The target, a bacterial YegP family protein: MSAYFKLFKASNGQYFFTLHSSGNHETVLNASETYHTKQGAQNGIDSVKSNAPAASNYTKQTDASGQYRFRLQAQNNKAIGVSEAYTTAQNRDNGITWVMNNAPGATTVDHT

The starting antibody Fv: VH: EVQLLESGGDLIQPGGSLRLSCAASGVTVSKVSMSWVRQAPGKGLEWVSIINAEGKTYYADSVKGRFTISRDNSKNTLYLQMHSLRAEDTAVYYCARPGYYGDEDVWGKGTTVTVSS VL: DIVMTQSPSFLSASVGDRVTITCRASQGIDLLLAWYQQKPGKAPKLLIQAAVLLQSGVPSRFSGSGSGTEFTLTISSLQPEDFATYYCQQADIPPGTFGQGTKVEIK

Co-folded model of the target and the binder:
Amino acid sequence: MSAYFKLFKASNGQYFFTLHSSGNHETVLNASETYHTKQGAQNGIDSVKSNAPAASNYTKQTDASGQYRFRLQAQNNKAIGVSEAYTTAQNRDNGITWVMNNAPGATTVDHT
Amino acid sequence: EVQLLESGGDLIQPGGSLRLSCAASGVTVSKVSMSWVRQAPGKGLEWVSIINAEGKTYYADSVKGRFTISRDNSKNTLYLQMHSLRAEDTAVYYCARPGYYGDEDVWGKGTTVTVSS
Amino acid sequence: DIVMTQSPSFLSASVGDRVTITCRASQGIDLLLAWYQQKPGKAPKLLIQAAVLLQSGVPSRFSGSGSGTEFTLTISSLQPEDFATYYCQQADIPPGTFGQGTKVEIK
């Protein structure tokens, strides 16, 4: 199962990235912020790739609608990615494992 | 095509009870979170309650102990059972289906509850 | 609870104007913020999710910006159908609190 990052301009004209499953193209992880430059967004992608393998970099939560979610964090506990919502805690945990395994090797598709 | 239709709003006296219904189509209420949001006349939106896909429930502090969210999966219907109604519960009550980011991406048309003597 | 503070509460503008509405969260919520448009007598309509992602069918003159605690909704060239009340909502943790709203009126 392979994965890719989509790099694009958000509605504000700044750069944004999302991580997708190649199988169904669903967004698995969103950047936690937009970036002023394309290189900034690429640095964010690289940070996701480097931090994804360590389970300790993930935090779990229930979102405002009672759905299950996780965040991926970098050094100093700064969030670098925010997951899609999951309907069960088990599927959220499976999503964490998927990101751990698939984000480091993902390619980037530049839509800018 | 998700559609949500609320019913059961009425004029009722303080201390009364009322049950609101939300009939859903295009979504299975047992497989997603479902929300109630209300809006008092001339006022803003207020989050009221959610029930998640696993049946866990959450309530705003202003309604805890008085309101119960539930669903009937065989009828694909969400409910809000309201007890000990107060004047400040007067509002349009919306049923909503959350989106992937925890926002409310589908809304019903609302049903009006008026609590007055 | 996360308190959402919108400004301004009222805004008077002309067709063609650039309109900016701000929303401030009492704690960080990353990008987990939504913007809604509501016209009188109607249910709210989701415009923007995740602070910056336009819903399908929403005109490109709408844009969202920000992360963390400060967010903006911008309408680049106001149209007659855009006169409405706009709400932000944090989607990060229960309860999913709303801002108090911004009414945009014709000048």

The site runs from the target's strands bearing Phe8 and Phe16, past Arg71 and Val82, to the Ala64–Ser65 turn and nearby Tyr68. Antibody residues are marked HC (heavy chain) or LC (light chain) and numbered sequentially along each chain; unmarked residues are the target's. Every structure and outcome here is a model's prediction, with no experiment behind it. Each candidate is compared with its parent, the best design so far.

What happens with HC Ala53→Tyr and LC Asp92→Asn? Predicted affinity is lower. In CDR-H2, the tyrosine keeps the contact with Thr87 and adds Thr88. In CDR-L3, the asparagine still hydrogen-bonds to Gln61, but the salt bridge to Arg71 becomes a neutral hydrogen bond and the backbone bond to Ala64 disappears. Those losses may outweigh the extra packing.

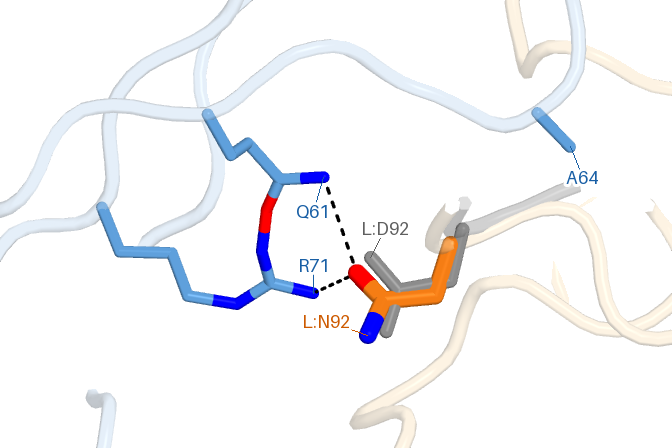
LC Asp92→Asn beside Gln61, Ala64 and Arg71, with the old side chain gray, the new one orange and target residues blue. Each close-up shows one of several predicted models, with close polar atoms joined by dashes; the description keeps to bonds found in a majority of the models.

How does the antibody fare with HC Ile50→Phe, LC Asp92→Trp and LC Gly96→Tyr? The combination is predicted to destabilize the complex severely, and no reliable pose emerges. In the parent, HC Ile50 rests on Ser65, while LC Asp92 bonds to Ala64 and LC Gly96 grazes it. Three aromatic side chains may overcrowd this turn, and the salt bridge to Arg71 cannot survive.

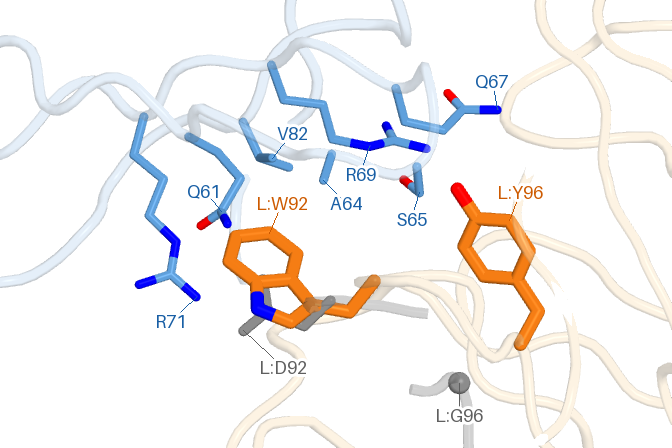
LC Asp92→Trp and LC Gly96→Tyr near Gln61, Ala64, Ser65 and Arg71.

What about HC Asn52→Ile, HC Gly102→Tyr and LC Asp92→Met? The calculation strongly disfavors them and leaves the binding geometry uncertain. Isoleucine cannot supply the side-chain hydrogen bonds that HC Asn52 offers Gly66 and Tyr68, nor can methionine pair with Arg71. The tyrosine adds bulk where the CDR-H3 backbone bonds to Ser65. Any of these could be responsible.

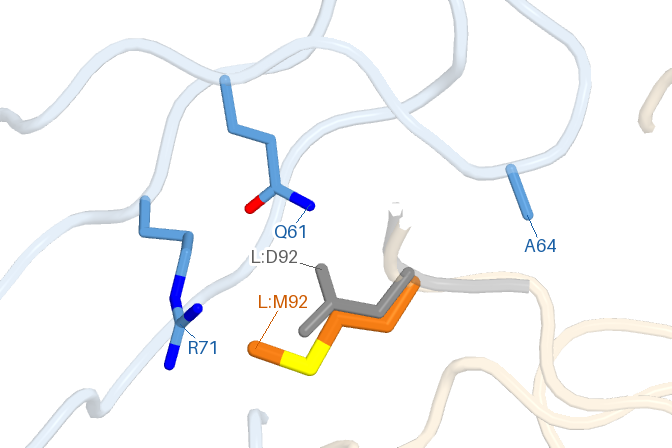
LC Asp92→Met with Gln61, Ala64 and Arg71.

What is the effect of HC Tyr58→Gln, LC Asp30→Phe and LC Leu54→Phe? They are predicted to be damaging. HC Gln58 gives up the packing on Gly66. In CDR-L1, LC Phe30 lies against Arg71 and Ala79, replacing a salt bridge to Arg71 and contacts with Ser32 and Val82. LC Phe54 settles more closely on Ser11, but LC Asp92 loses its backbone bond to Ala64. The cost cannot be assigned to one mutation.

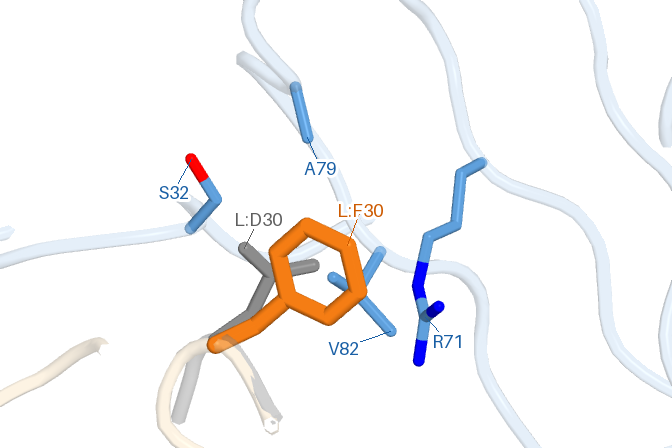
LC Asp30→Phe among Ser32, Arg71, Ala79 and Val82.

Where do HC Gly55→Ala, LC Asp30→Leu and LC Ile93→Arg lead? Predicted affinity is higher, and this candidate becomes the parent. LC Leu30 trades the salt bridge for packing on Arg71 and Ala79, plausibly using the nonpolar stem of the arginine. Yet phenylalanine made the same contacts in a disfavored candidate. HC position 55 has no lasting target contact before or after, and LC Arg93 replaces a glancing contact along Gln61–Ala64 with a like charge near Arg71. The contacts do not explain the gain.

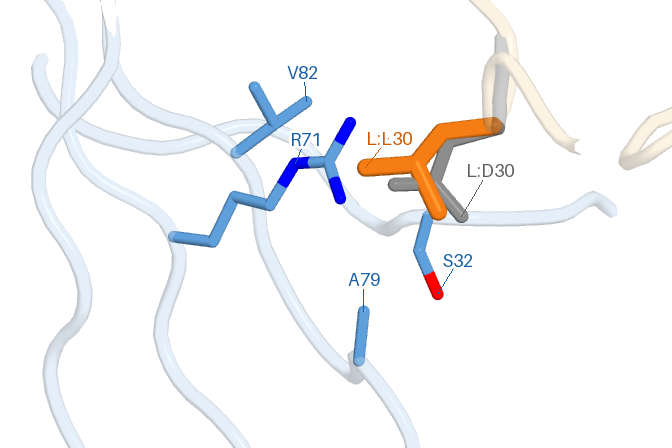
LC Asp30→Leu with Ser32, Arg71, Ala79 and Val82.

How do HC Lys56→Gly, HC Tyr100→Asn and LC Pro94→Thr compare? They are predicted to be tolerated, with no clear gain, so the parent stays. The lysine only brushes Tyr68, leaving little contact to lose. HC Asn100 keeps the backbone bond to Arg69 and adds bonds to Ala85. LC Thr94 exchanges proline's packing on Thr62–Ala64 for hydrogen bonds to the Asp63 backbone, while HC Trp47 loses its bond to Ala64. New hydrogen bonds displace bonds to water, which may limit their value.

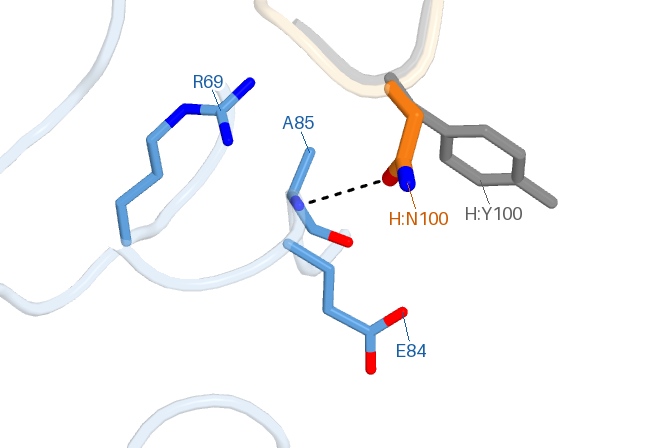
HC Tyr100→Asn near Arg69, Glu84 and Ala85.

What follows from HC Ala53→Leu with LC Pro94→Ala? Predicted affinity falls sharply. The leucine touches only Thr87, as alanine did. LC Ala94 retains Ala64 but no longer covers Thr62 or Asp63, and HC Ser33 packs less against Ser65. Thinner packing on the turn may contribute, as may bulk at HC position 53, whose earlier enlargement was also in a disfavored candidate.

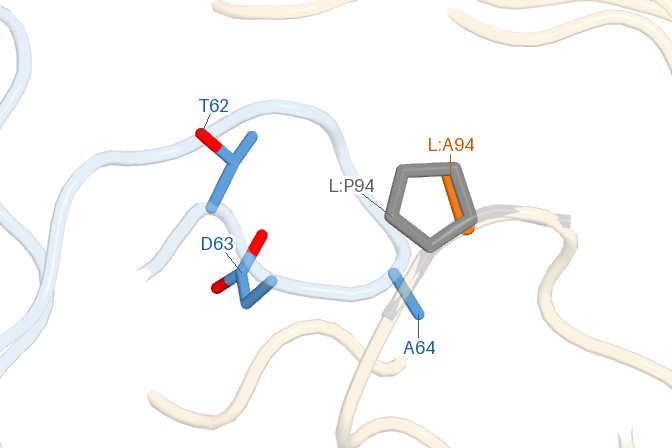
LC Pro94→Ala against Thr62, Asp63 and Ala64.

What do HC Asn52→Ser and LC Leu31→Thr do? The calculation disfavors the pair. LC Thr31 preserves the packing on Phe16, Ser32 and Glu33 and adds a hydrogen bond to the Ala31 backbone. The shorter HC Ser52, however, scarcely reaches Gly66 and forfeits the bonds to both Gly66 and Tyr68. This is the likelier cost, although the backbone pairing of LC Val52 with Ser11 is also lost.

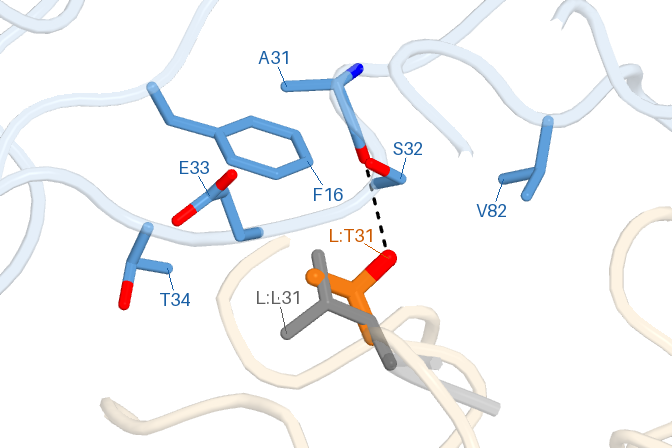
LC Leu31→Thr beside Phe16, Ala31, Ser32 and Glu33.

What comes of HC Tyr101→Arg and LC Pro94→Ile? They are predicted to stabilize the complex, and both pass into the new parent. In CDR-H3, the arginine leaves the tyrosine's partner, Asn30, and packs on Glu26, where opposite charges may help even without a salt bridge. LC Ile94 packs only on Ala64, as alanine did, but offers more nonpolar surface. HC Glu54 also gains a hydrogen bond to the Ala89 backbone, while HC Tyr100 loses its bond to Arg69. Neither mutation can be credited alone.

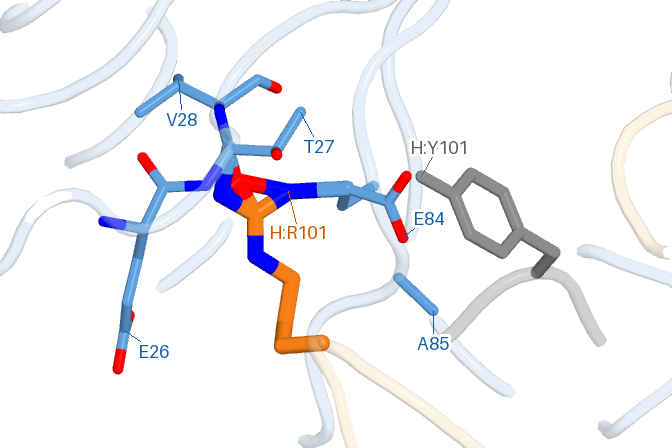
HC Tyr101→Arg near Glu26, Val28 and Glu84, with the earlier binder laid onto the new pose.

How does the complex respond to LC Leu53→Val and LC Gly96→Val? Predicted affinity drops. In CDR-L2, the leucine packs on Phe8 and Phe16, whereas the shorter valine holds neither ring. LC Val96 gains packing on Ala64, which glycine hardly touches, but this apparently cannot repay the loss of a hydrophobic patch.

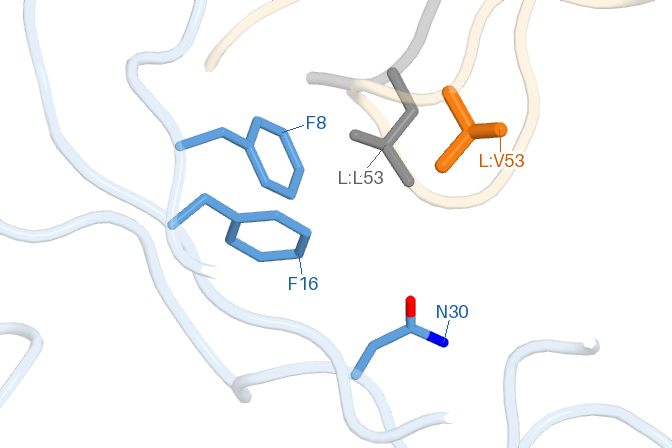
LC Leu53→Val near Phe8, Phe16 and Asn30.

What results from HC Glu54→Asp and LC Leu32→Phe? The pair is predicted to be highly damaging. Aspartate keeps the charge and the hydrogen bond to Tyr68, but, being one carbon shorter, loses Thr88 and the Ala89 backbone. That helical residue probably needs glutamate's reach. LC Phe32 keeps Val82 and adds Arg69, though its bulk could carry a cost of its own.

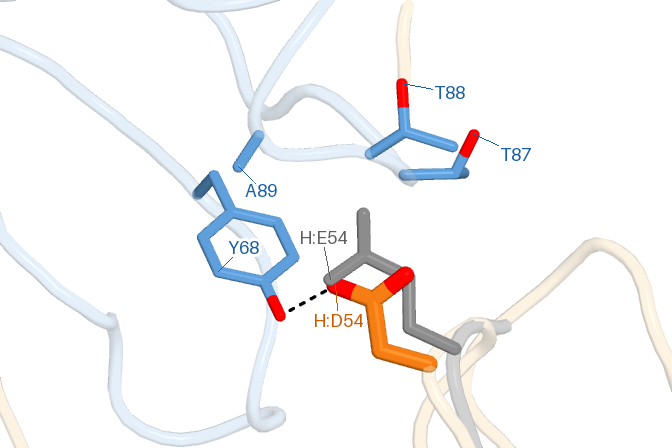
HC Glu54→Asp with Tyr68, Thr87, Thr88 and Ala89.

Where do HC Tyr100→Ser and LC Ala91→Ile leave the design? Predicted affinity is essentially unchanged, and the parent is kept. HC Ser100 swaps packing on Ala85 for a backbone bond to it, and its CDR-H3 neighbors gain bonds to Asn30, Ser65 and Arg69. LC position 91 bonds to Ala64 through its backbone in both designs, which may explain why a larger side chain is accepted.

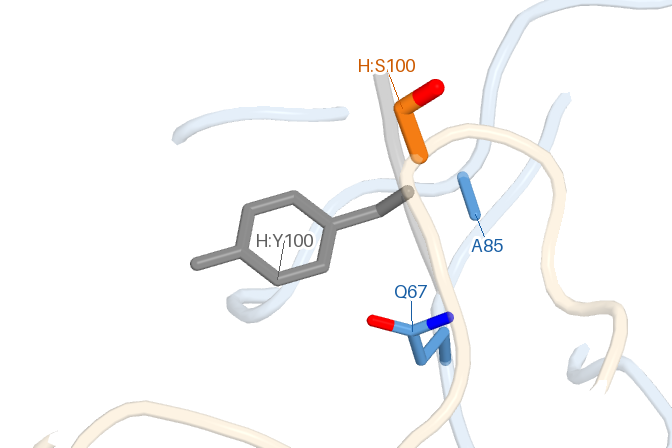
HC Tyr100→Ser near Gln67 and Ala85.

And HC Ser33→Thr, HC Pro98→Tyr and LC Ala91→Val? The calculation neither favors nor disfavors them, so none is adopted. In CDR-H1, threonine keeps the hydroxyl that bonds to the Ser65 backbone, while its packing shifts from Gln67 to Ser65. HC Tyr98 rests on Ser65 as proline did, and LC Val91 keeps the backbone bond to Ala64. Lost CDR-H2 contacts with Tyr68, Thr87 and Thr88 may be offset by new light-chain packing on Ser11 and Glu33.

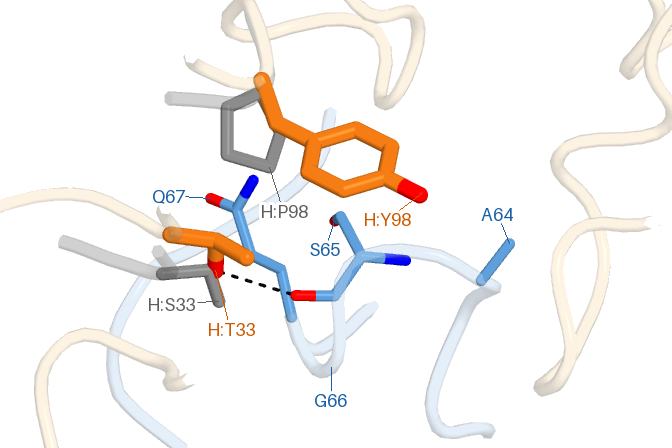
HC Ser33→Thr and HC Pro98→Tyr around Ala64, Ser65, Gly66 and Gln67.

What is the outcome of HC Tyr100→Phe with HC Arg101→Lys? Both together are predicted to be tolerated, without displacing the parent. The ring moves from Ala85 to Thr87, and the positive side chain from Glu26 to Tyr86. Aromatic character and charge are preserved but the partners change, suggesting that this part of CDR-H3 has several comparable ways to sit.

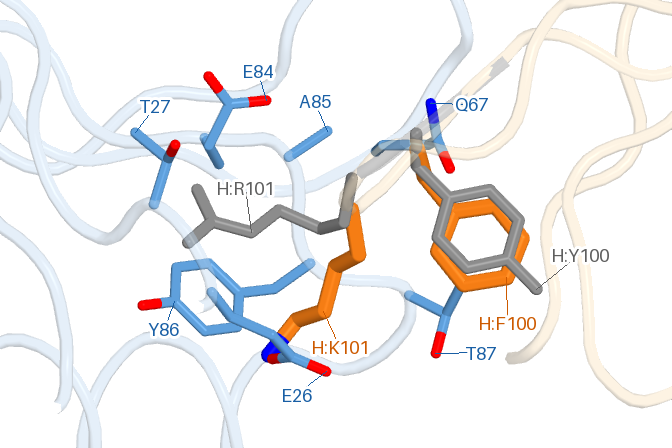
HC Tyr100→Phe and HC Arg101→Lys near Glu26, Ala85, Tyr86 and Thr87.

How do HC Tyr58→Ile, LC Leu54→Asp and LC Arg93→Phe perform? Predicted affinity is much lower. The mutated sites change little: HC Ile58 loses faint contacts with Thr62 and Gly66, LC Asp54 still skims Ser11, and LC Phe93 skims Thr62–Ala64, removing the like charge near Arg71. Elsewhere, LC Val52 and LC Gly64 lose hydrogen bonds to Ser11, and LC Leu53 leaves Phe16. The new charge in CDR-L2 may unsettle that region.

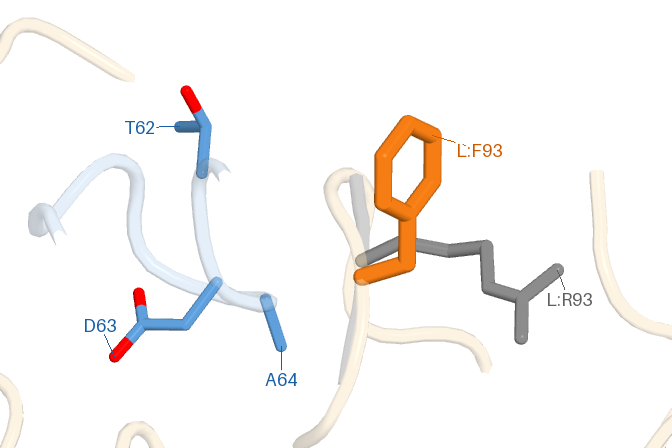
LC Arg93→Phe alongside Thr62, Asp63 and Ala64.

What changes with HC Ser33→Gln, LC Leu31→Tyr and LC Arg93→Val? They are predicted to destabilize the complex greatly. HC Gln33 packs on Ser65 and Gln67 but lacks the backbone hydrogen bond that serine and threonine both make. LC Tyr31 keeps Phe16 and Ser32, loses Glu33 and bonds to Ala31; its bulk may be why LC Leu53 slips off Phe8. LC Val93 only grazes Thr62–Ala64, and removing the arginine's apparent repulsion again fails to rescue a candidate.

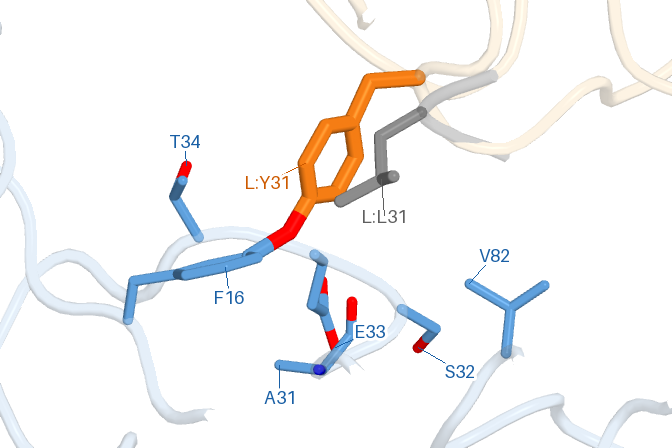
LC Leu31→Tyr among Phe16, Ala31, Ser32 and Glu33.

What happens with HC Asn52→Trp and LC Leu53→Trp? The calculation heavily disfavors them and finds no dependable pose. One tryptophan replaces the compact amide bonded to Gly66 and Tyr68, and the other replaces the leucine against Phe8 and Phe16. Crowding is plausible at either site, but cannot be located without a trustworthy structure.

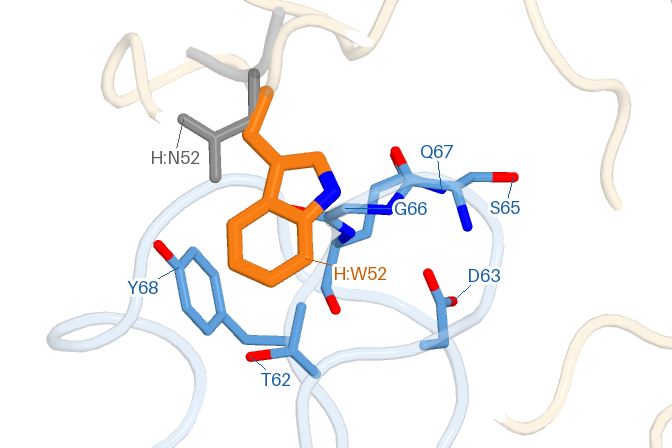
HC Asn52→Trp near Ser65, Gly66 and Tyr68, with the candidate laid onto the parent's pose.

The best design carries HC Gly55→Ala, HC Tyr101→Arg, LC Asp30→Leu, LC Ile93→Arg and LC Pro94→Ile. Its interface is modelled with confidence, and its predicted affinity is far higher than at the start.

Its sequence: VH: EVQLLESGGDLIQPGGSLRLSCAASGVTVSKVSMSWVRQAPGKGLEWVSIINAEAKTYYADSVKGRFTISRDNSKNTLYLQMHSLRAEDTAVYYCARPGYRGDEDVWGKGTTVTVSS VL: DIVMTQSPSFLSASVGDRVTITCRASQGILLLLAWYQQKPGKAPKLLIQAAVLLQSGVPSRFSGSGSGTEFTLTISSLQPEDFATYYCQQADRIPGTFGQGTKVEIK

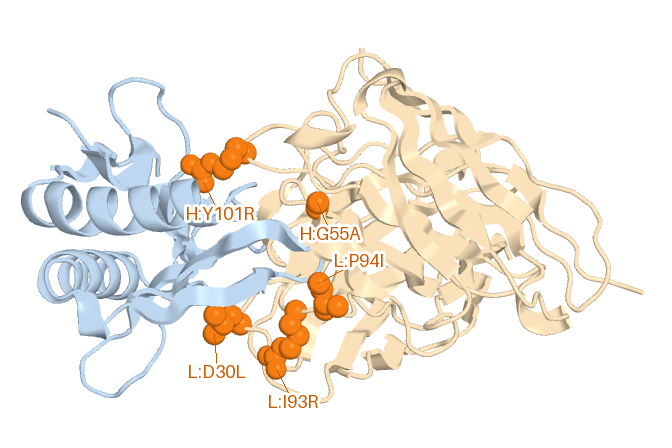
The final complex, with the target pale blue, the binder pale orange and side chains that differ from the start as orange spheres.

Since the mutations came in groups, preferences at single positions remain inferences. Around the target's Gln61–Tyr68 stretch, the predictions favor well-fitted polar groups: a small hydroxyl at HC 33 for the Ser65 backbone, asparagine at HC 52 for Gly66 and Tyr68, glutamate at HC 54 to reach from Tyr68 to Ala89, and aspartate at LC 92 for Gln61 and Arg71. They favor medium aliphatic side chains at LC 31 and 53 over the Phe8–Phe16 patch, at LC 30 and 32 by Arg71 and Val82, and at LC 94 on Ala64, with the light chain's backbone bonds to Ser11 intact. Arginine accompanies gains at HC 101 and, for unclear reasons, LC 93, while HC 100 and LC 91 accept varied side chains. The predictions argue against shortening HC Asn52, HC Glu54 or LC Leu53, enlarging HC Ala53, putting a negative charge at LC 54, and placing several large aromatic residues where compact ones already fit.